# Nanobody mutations against a blue copper domain protein

The target is a bacterial blue (type 1) copper domain-containing protein, or possibly one domain of it.

Target sequence: MTPPRTILGATVFAALLVSACGGGGAGSGITSVAEEGVLRVVGLDTQDFDADGYRVDAGEVTVEYQLSGFQNHTLVVEGREDELRLEVENGGTDSGTIILEPGRYILYCDVAGHREGGMEARLLVE

Starting nanobody (VHH) sequence: EVQLLESGGGEVQPGGSLRLSCAASGFTISDDPVSWYRQAPGKQREWVSVIPEDDGTNYAESVKGRFTISRDNAKNTLYLQMSSLRAEDTAVYYCARYVEIDERLYIASWGQGTLVTVKP

Folding the sequences together gives this model.
């Protein structure tokens, strides 16, 4: 049972459902918090992720990537592209693991033009 | 000028059915991927379904088995047949046209939307 003070933002998962797809990051300011080392990211046909930022505890992180759309998108960690590259299309999913030390990271889509169009997000690993 | 004009929205009871239409002009509807999106009050717009120019229709998990996308090339019109409607399907529904530039797909055009209200 997590302490109440750390979970007052626990509606982050519900906020993800509320803020999913269509708007890109423009209306969000949303940070999605991983639970039990599982980071969930949704890619959108608007060439964006479902949140501006993500947070996860350090160590082995399981990343679950889902597409809300049909366009091909990838998910990589900047500087760590050799360790994790997830790819989704046609409403599909992908998953993988990566060991992350505490620090600040960038998630992005490496499909040409997508990162430049705004398909990136902050990842805080604590 | 490319235009997409949605129609067929309205009020319906839970479990009911509606068929939405999206009349296209300025392009041939079979030449490009086209999708339905929806935006519920206070939420971001979300993808519902796609029909690509070849085949392989696909659907968001929340509507699979209840919605069917199709097009009538003679009428240059995209359809969304909705059945088993639920309160959470209440939204403004938009059609969207994709174009391919340098092997990437972009949404180039949106319609103005048609409102579907499923009464609680």
């Amino acid at each position: 049972m997590t302490p109440p003070r750390t979970i007052l933002g626990a509606t982050v998962f519900a906020a993800l459902l509320v803020s999913a797809c269509g708007g890109g990051g423009a209306g969000s300011g949303i940070t999605s918090v991983a639970e039990e080392g599982v980071l969930r990211v949704v890619g959108l046909d608007t060439q964006d992720f479902d949140a501006d930022g993500y947070r996860v505890d350090a160590g082995e992180v399981t990343v679950e990537y889902q597409l809300s759309g049909f366009q091909n998108h990838t998910l990589v960690v900047e500087g760590r592209e050799d360790e994790l590259r997830l790819e989704v299309e046609n409403g599909g999913t992908d998953s993988g693991t990566i060991i992350l030390e505490p620090g600040r990271y960038i998630l992005y889509c490496d499909v040409a033009g997508h990162r430049e169009g705004g398909m990136e997000a902050r990842l805080l690993v604590e | 000028e490319v235009q997409l004009l949605e129609s067929g929205g309205g009020e319906v009871q839970p479990g009911g059915s509606l068929r939405l239409s999206c009349a296209a002009s300025g392009f041939t509807i079979s030449d490009d991927p086209v999708s339905w999106y929806r935006q519920a009050p206070g939420k971001q717009r979300e993808w519902v379904s796609v029909i690509p120019e070849d085949d392989g229709t696909n659907y968001a998990e929340s509507v699979k088995g209840r919605f069917t996308i199709s097009r009538d090339n003679a009428k240059n019109t995209l359809y969304l047949q909705m059945s088993s409607l639920r309160a959470e399907d209440t939204a403004v529904y938009y059609c969207a046209r994709y174009v391919e530039i340098d092997e990437r797909l972009y949404i180039a055009s949106w319609g103005q939307g048609t409102l579907v209200t499923v009464k609680p």

All structures and binding effects described here come from computed models of the complex, not from measurements.

## CDR2 and the target loop at Asn90

Step 1 makes p.Gly56Ser in the nanobody's CDR2 (numbering is sequential along each chain). The glycine has no steady contact with the target. The result is a predicted gain, and the variant becomes the incumbent, the best design so far and the base for further mutations. Ser56 hydrogen-bonds to target Asn90 through both backbone and side chain, and the pose shifts, with binder Pro52 now resting on target Phe70. A small polar side chain probably helps anchor this loop.

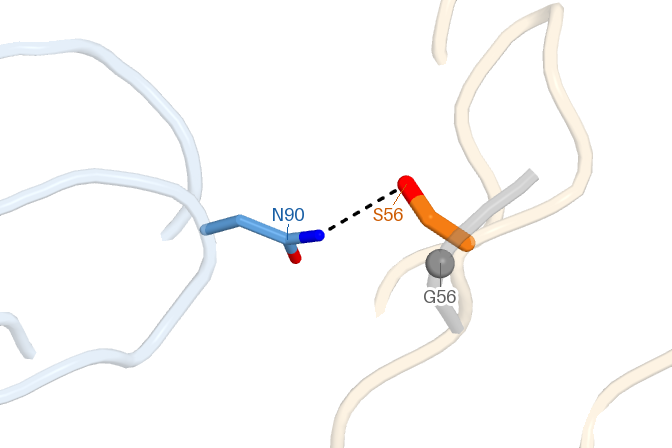
The p.Gly56Ser site beside target Asn90, with the old binder laid onto the new pose, the old residue in gray, the new in orange and target residues in blue. The close-ups each come from a single predicted structure, whose polar contacts are dashed; the description keeps to bonds found in a majority of the models.

## CDR3 and the surface around target Asp45 and Phe70

Step 2 introduces p.Tyr98Arg in CDR3. The tyrosine hydrogen-bonds to target Asp45 and lies against both Asp45 and Phe70. The variant scores far below the incumbent. No reliable binding pose emerges. Arginine could in principle pair with aspartate, but it probably cannot reproduce the fit of the aromatic ring.

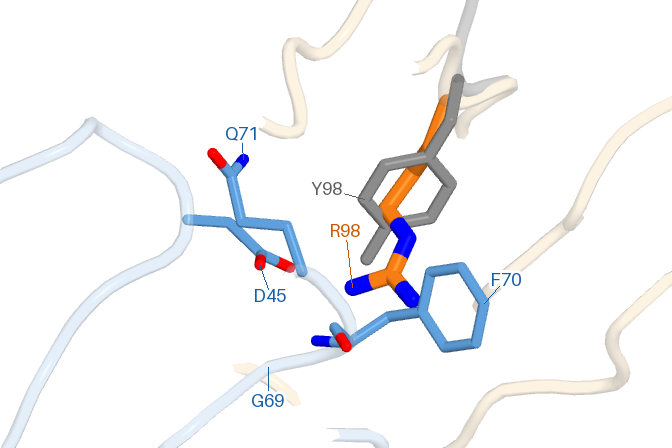
The p.Tyr98Arg variant on the earlier pose, near target Asp45, Phe70 and Gln71.

Step 3 combines p.Val50Phe and p.Arg104Asp. In the incumbent, Val50 touches target Phe70 and Arg104 leans on target Gly113. Predicted binding is sharply reduced, and neither mutation is kept. The nanobody cannot be placed with confidence. The larger ring may crowd Phe70, or the charge reversal may be unsuitable; the pair does not separate these causes.

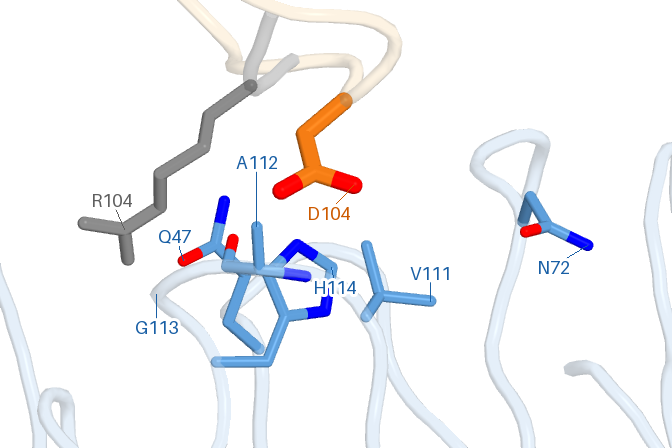
The p.Arg104Asp site on the earlier pose, near target Ala112, Gly113 and His114.

Step 4 tests p.Tyr98Lys, replacing the ring that meets target Asp45 and Phe70. The calculation strongly disfavors it. As with arginine, the pose is uncertain, which suggests that a positive charge on a flexible chain is a poor substitute for tyrosine here.

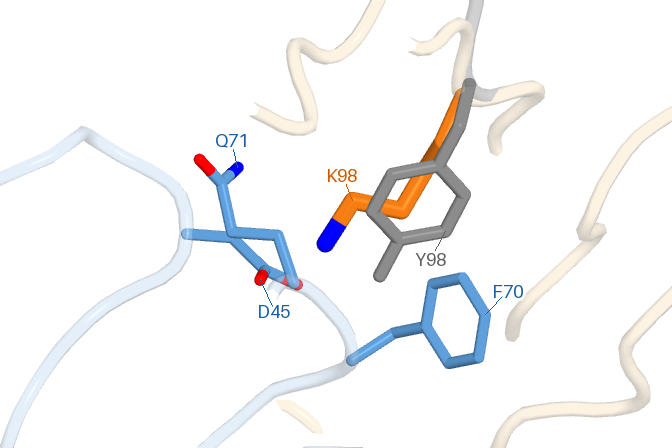
The p.Tyr98Lys variant on the earlier pose, with target Asp45, Phe70 and Gln71.

Step 5 pairs p.Arg104Gln with p.Ala108Ile. Arg104 contacts target Gly113, while Ala108 has no consistent partner. The modelled interface improves, and both mutations enter the incumbent. In a shifted pose, Gln104 hydrogen-bonds to the backbone of target Ala112, and Ile108 still makes no steady contact. The neutral amide may suit this loop better than arginine, although an indirect contribution from isoleucine is also possible.

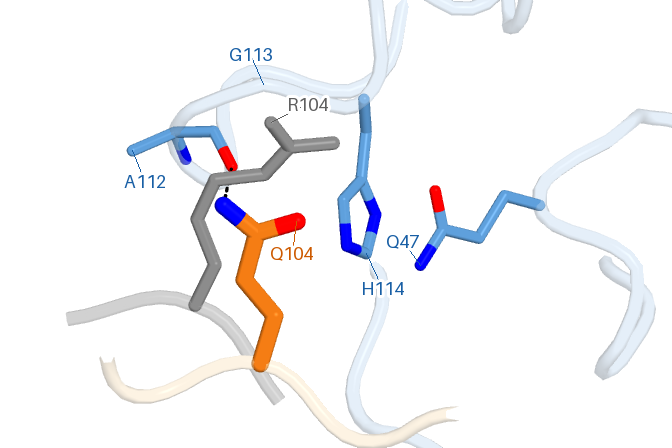
The p.Arg104Gln site with target Gln47, Ala112, Gly113 and His114.

Step 6 makes p.Asn58Lys and p.Tyr98Leu. Asn58 sits against target Asn90 and hydrogen-bonds to its backbone, while Tyr98 engages target Asp45 and Phe70. A large predicted loss follows, so the incumbent stands. There is no dependable pose to inspect. Disturbing both polar anchors at once may be too much, but the blame cannot be divided.

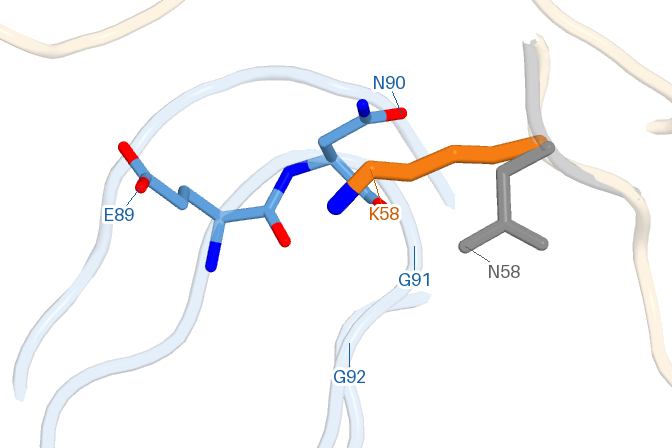
The p.Asn58Lys site on the earlier pose, beside target Glu89 to Gly92.

Step 7 brings together p.Val50Ile and p.Tyr98Phe. Both original residues touch target Phe70, and the tyrosine also bonds to target Asp45. This pair scores far below the incumbent. Although both changes are conservative, the model finds no convincing pose. Phenylalanine lacks the hydroxyl for the Asp45 bond, and isoleucine adds bulk beside Phe70; either could matter.

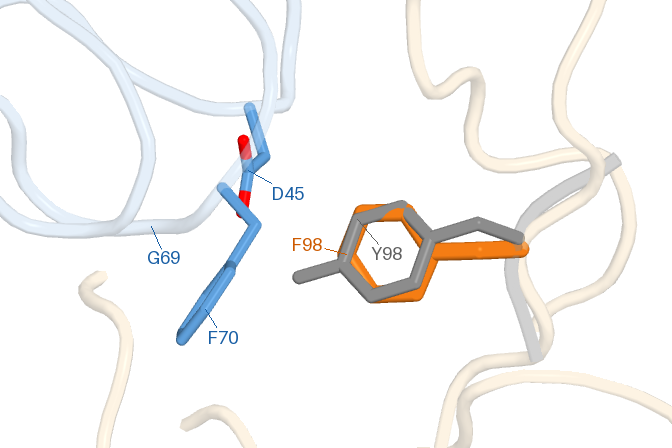
The p.Tyr98Phe site with target Asp45, Gly69 and Phe70.

## The CDR3 loop along target Gln47, Gln71 and His114

Step 8 introduces p.Ser56Asp and p.Gln104Gly. Ser56 hydrogen-bonds to target Asn90, and Gln104 to the backbone of target Ala112. Predicted binding is improved, and the variant becomes the incumbent.

Asp56 keeps the bonds to Asn90, while the backbone of Gly104 bonds to target His114. The pose shifts: binder Leu105 leaves target Phe70 and Gln71 to lie against Gln47, and the backbone of binder Tyr106 now bonds to target Gln47 and Gln71. Binder Ile107 loses contact with target Asp45. Glycine's flexibility may let CDR3 settle into this arrangement, though its effect is not isolated from that of Asp56.

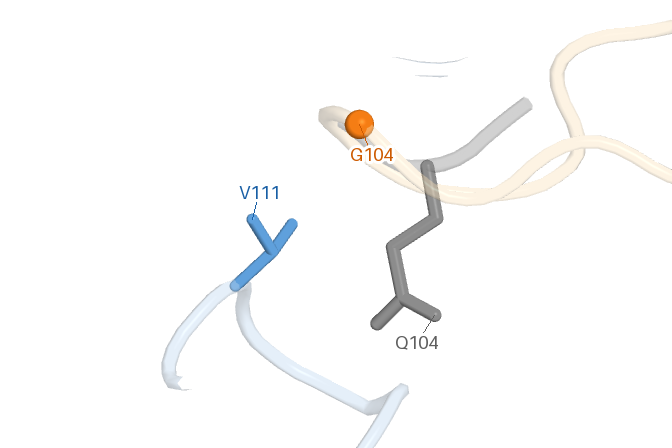
The p.Gln104Gly site near target Val111, with the old binder laid onto the new pose.

Step 9 makes p.Tyr98Ala. The tyrosine now touches target Gln71 as well as Asp45 and Phe70. The predicted loss is large, and the mutation is dropped. No trustworthy pose remains, probably because a methyl group can neither fill the ring's space nor bond to Asp45.

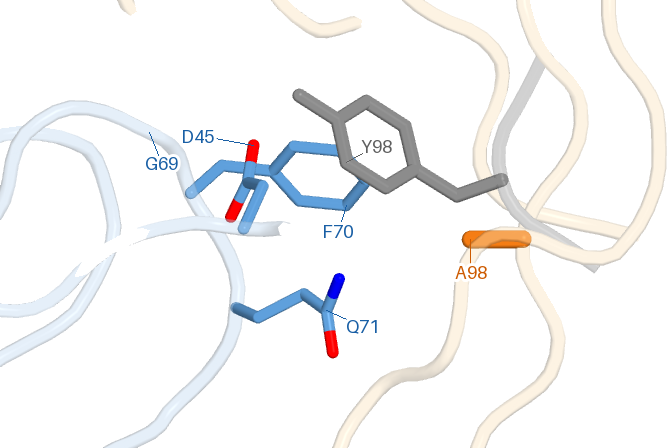
The p.Tyr98Ala site with target Asp45, Phe70 and Gln71.

Step 10 combines p.Leu105Val and p.Tyr106Met. Leu105 rests on target Gln47; Tyr106 lies against target Phe70 and Gln71 and makes backbone bonds to Gln47 and Gln71. Predicted binding is essentially unchanged, and the incumbent stays. Met106 preserves the tyrosine's contacts, Val105 only grazes the target, and binder Tyr37 loses its packing against target Asp45. Position 106 apparently does not require a ring, perhaps because its hydrogen bonds come from the main chain.

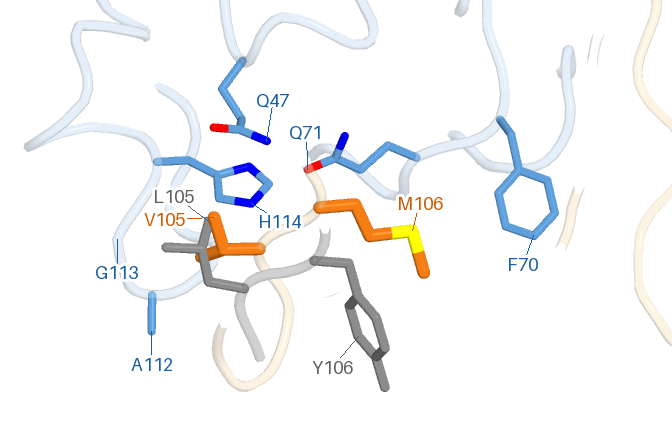
The p.Leu105Val and p.Tyr106Met sites with target Gln47, Phe70, Gln71 and Ala112 to His114.

Step 11 tests p.Tyr98Asn with p.Glu103Leu. Tyr98 contacts target Asp45, Phe70 and Gln71, whereas Glu103 has no lasting contact. The pair is strongly disfavored by the calculation and yields no reliable pose. Asparagine can donate a hydrogen bond but is much shorter than tyrosine. That makes it the likelier cause, although Leu103 is not tested alone.

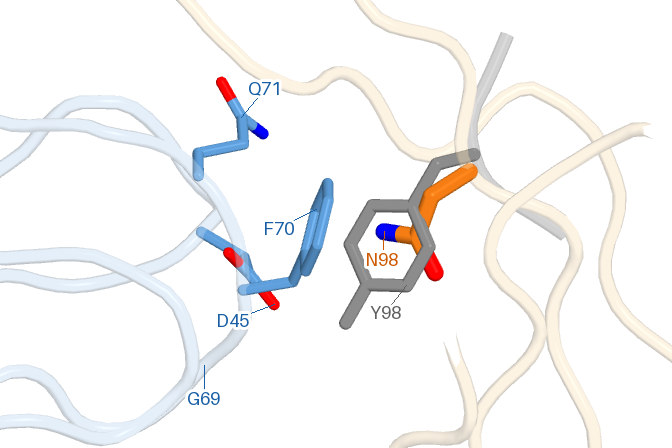
The p.Tyr98Asn site on the earlier pose, with target Asp45, Phe70 and Gln71.

Step 12 makes p.Leu105Arg, replacing the side chain that rests on target Gln47. The variant scores far below the incumbent. Its placement is too uncertain for contacts to explain the result, though a long, charged side chain may be hard to accommodate here.

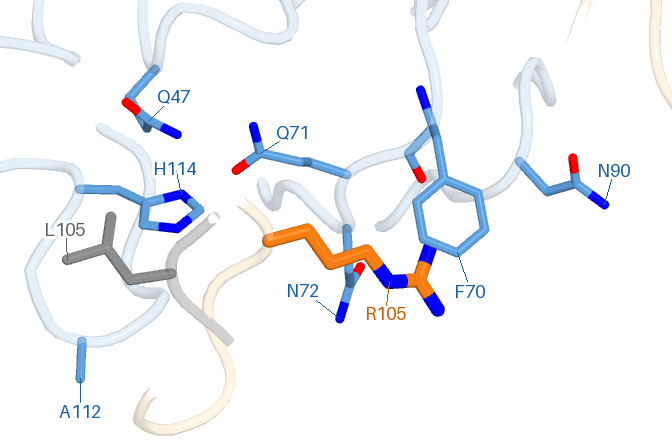
The p.Leu105Arg variant on the earlier pose, near target Gln47, Gln71, Ala112 and His114.

Step 13 pairs p.Tyr98Leu with p.Leu105Arg, changing the residues that meet target Asp45, Phe70 and Gln71, and target Gln47, respectively. The modelled interface deteriorates, though less than with p.Leu105Arg alone, and the incumbent is retained. Leu98 touches Asp45 and Phe70 without a hydrogen bond, Arg105 lies against target Gly113 and His114, and binder Tyr37 no longer packs against Asp45. A looser hold on Asp45 may contribute, but the contacts do not explain why the pair fares better than the single mutation.

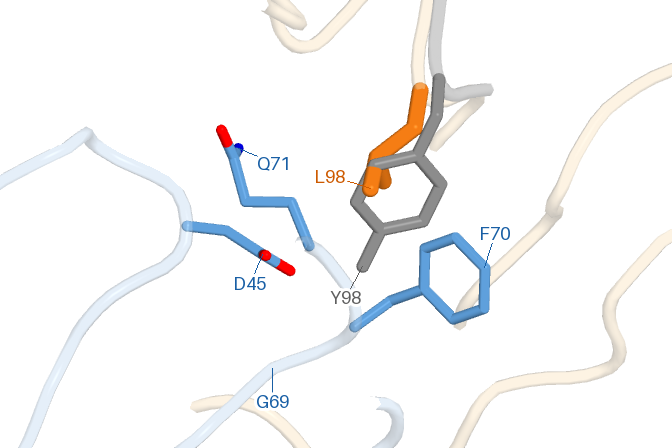
The p.Tyr98Leu site with target Asp45, Gly69, Phe70 and Gln71.

## Contacts around target Phe70 and Asn90

Step 14 introduces p.Pro33Leu in CDR1 and p.Tyr106Leu in CDR3. Both original residues touch target Phe70, and Tyr106 also engages target Gln47 and Gln71. Predicted binding is greatly reduced, and the pair is discarded. The model settles on no clear pose. Since methionine is tolerated at 106, suspicion falls on losing the compact, rigid proline, but a branched leucine at 106 could also fit poorly.

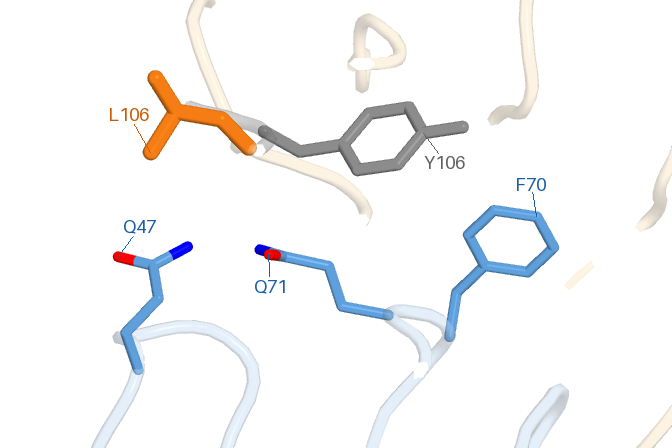
The p.Tyr106Leu site on the earlier pose, with target Gln47, Phe70 and Gln71.

Step 15 makes p.Asn58Arg. The asparagine nestles against target Asn90 and bonds to its backbone. This variant scores below the incumbent. Yet Arg58 keeps both interactions and also reaches target Gly91, so the contacts do not account for the loss. The added length or charge may carry a cost that outweighs the extra contact.

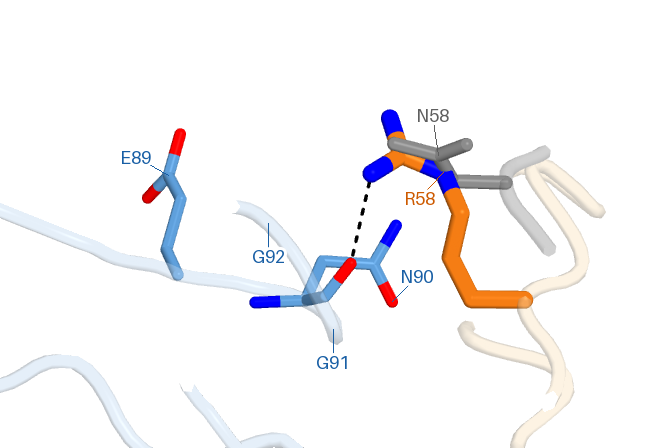
The p.Asn58Arg site with target Glu89, Asn90, Gly91 and Gly92.

Step 16 combines p.Asp56Gly and p.Tyr98Phe. The original side chains hydrogen-bond to target Asn90 and Asp45, respectively. The modelled interface deteriorates sharply, leaving the incumbent in place. Gly56 keeps only the backbone bond to Asn90, and Phe98 retains the ring's packing without the bond to Asp45. The pose shifts, and binder Tyr106 loses its backbone bond to target Gln71. Preserved packing apparently cannot make up for the missing polar links.

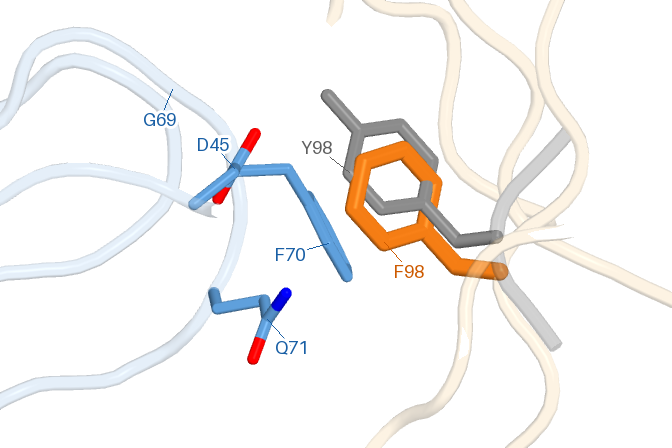
The p.Tyr98Phe site among target Asp45, Gly69, Phe70 and Gln71.

Step 17 joins p.Tyr98Phe to p.Leu105Arg. Tyr98 spans target Asp45, Phe70 and Gln71, and Leu105 touches target Gln47. The outcome is a large predicted loss, and neither is kept. Phe98 again packs without bonding to Asp45. Arg105 contacts target Ala112 and bonds to its backbone, while binder Gly104 loses its bond to target His114. The new bond seems a poor exchange, and since p.Leu105Arg is costly alone, this step does not isolate the value of the hydroxyl.

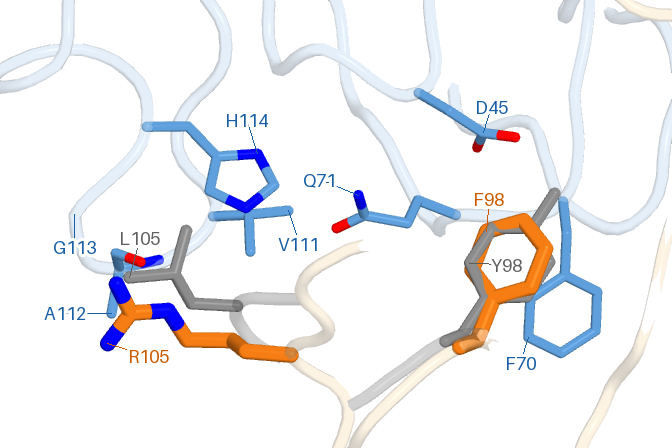
The p.Tyr98Phe and p.Leu105Arg sites with target Asp45, Phe70, Gln71 and Val111 to His114.

Step 18 makes p.Asn58Lys and p.Tyr98Gly. Asn58 bonds to the backbone of target Asn90, and Tyr98 meets target Asp45, Phe70 and Gln71. The calculation strongly disfavors the pair and gives no credible pose. Removing the whole side chain at 98 could be enough, given the result with alanine, though lysine may add to the loss.

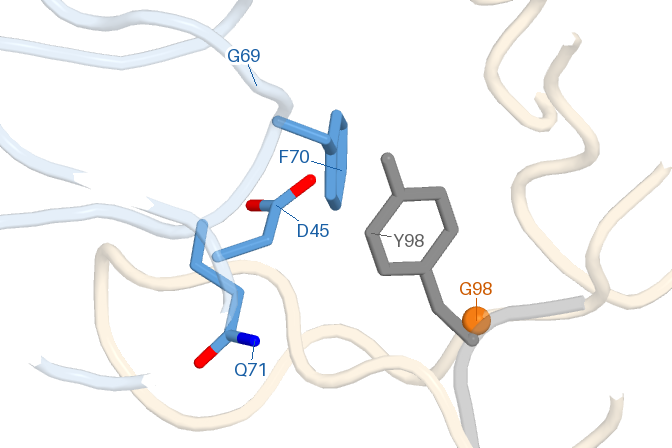
The p.Tyr98Gly site on the earlier pose, with target Asp45, Phe70 and Gln71.

## The whole interface

The best design is the incumbent from step 8, which differs from the start by p.Gly56Asp, p.Arg104Gly and p.Ala108Ile. It scores far above the starting nanobody, and its interface is predicted with moderate confidence.

Final sequence: EVQLLESGGGEVQPGGSLRLSCAASGFTISDDPVSWYRQAPGKQREWVSVIPEDDDTNYAESVKGRFTISRDNAKNTLYLQMSSLRAEDTAVYYCARYVEIDEGLYIISWGQGTLVTVKP

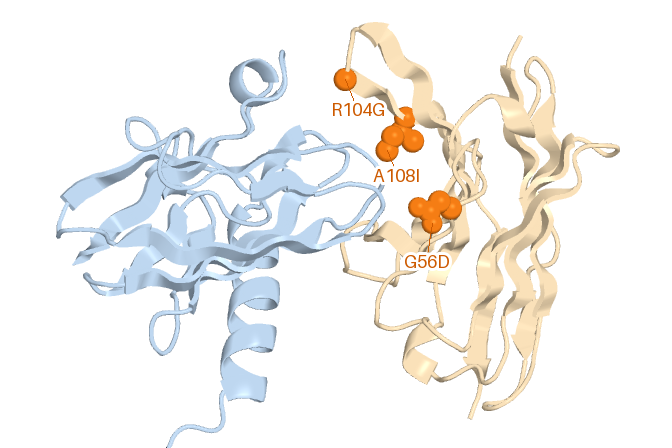
The final complex, with the target in pale blue, the binder in pale orange and side chains that differ from the start as orange spheres.

The predictions favor a binder that surrounds target Phe70 with nonpolar surface, here from Pro33, Val50, Pro52, Tyr98 and Tyr106, while binder Trp47 covers target Ser68, Gly69 and Gly91. At position 98 they favor tyrosine, which combines ring packing with a hydrogen bond to target Asp45. Every variant that replaces it scores lower, although only arginine, lysine and alanine are tested alone. Binder Tyr37 also bonds to Asp45, and Ile108 touches it in the final model.

Beside target Asn90, the favored residues are short and polar: aspartate or serine at 56 and asparagine at 58. Along target Gln47, Gln71 and His114, the best model uses CDR3 backbone hydrogen bonds, with glycine at 104, an aliphatic residue at 105, and tyrosine at 106, where methionine is also tolerated alongside Val105.

The predictions argue against arginine at 58 or 105 and against giving up Tyr98. They also disfavor larger residues at 33 and 50, next to target Phe70, though that evidence comes only from paired mutations.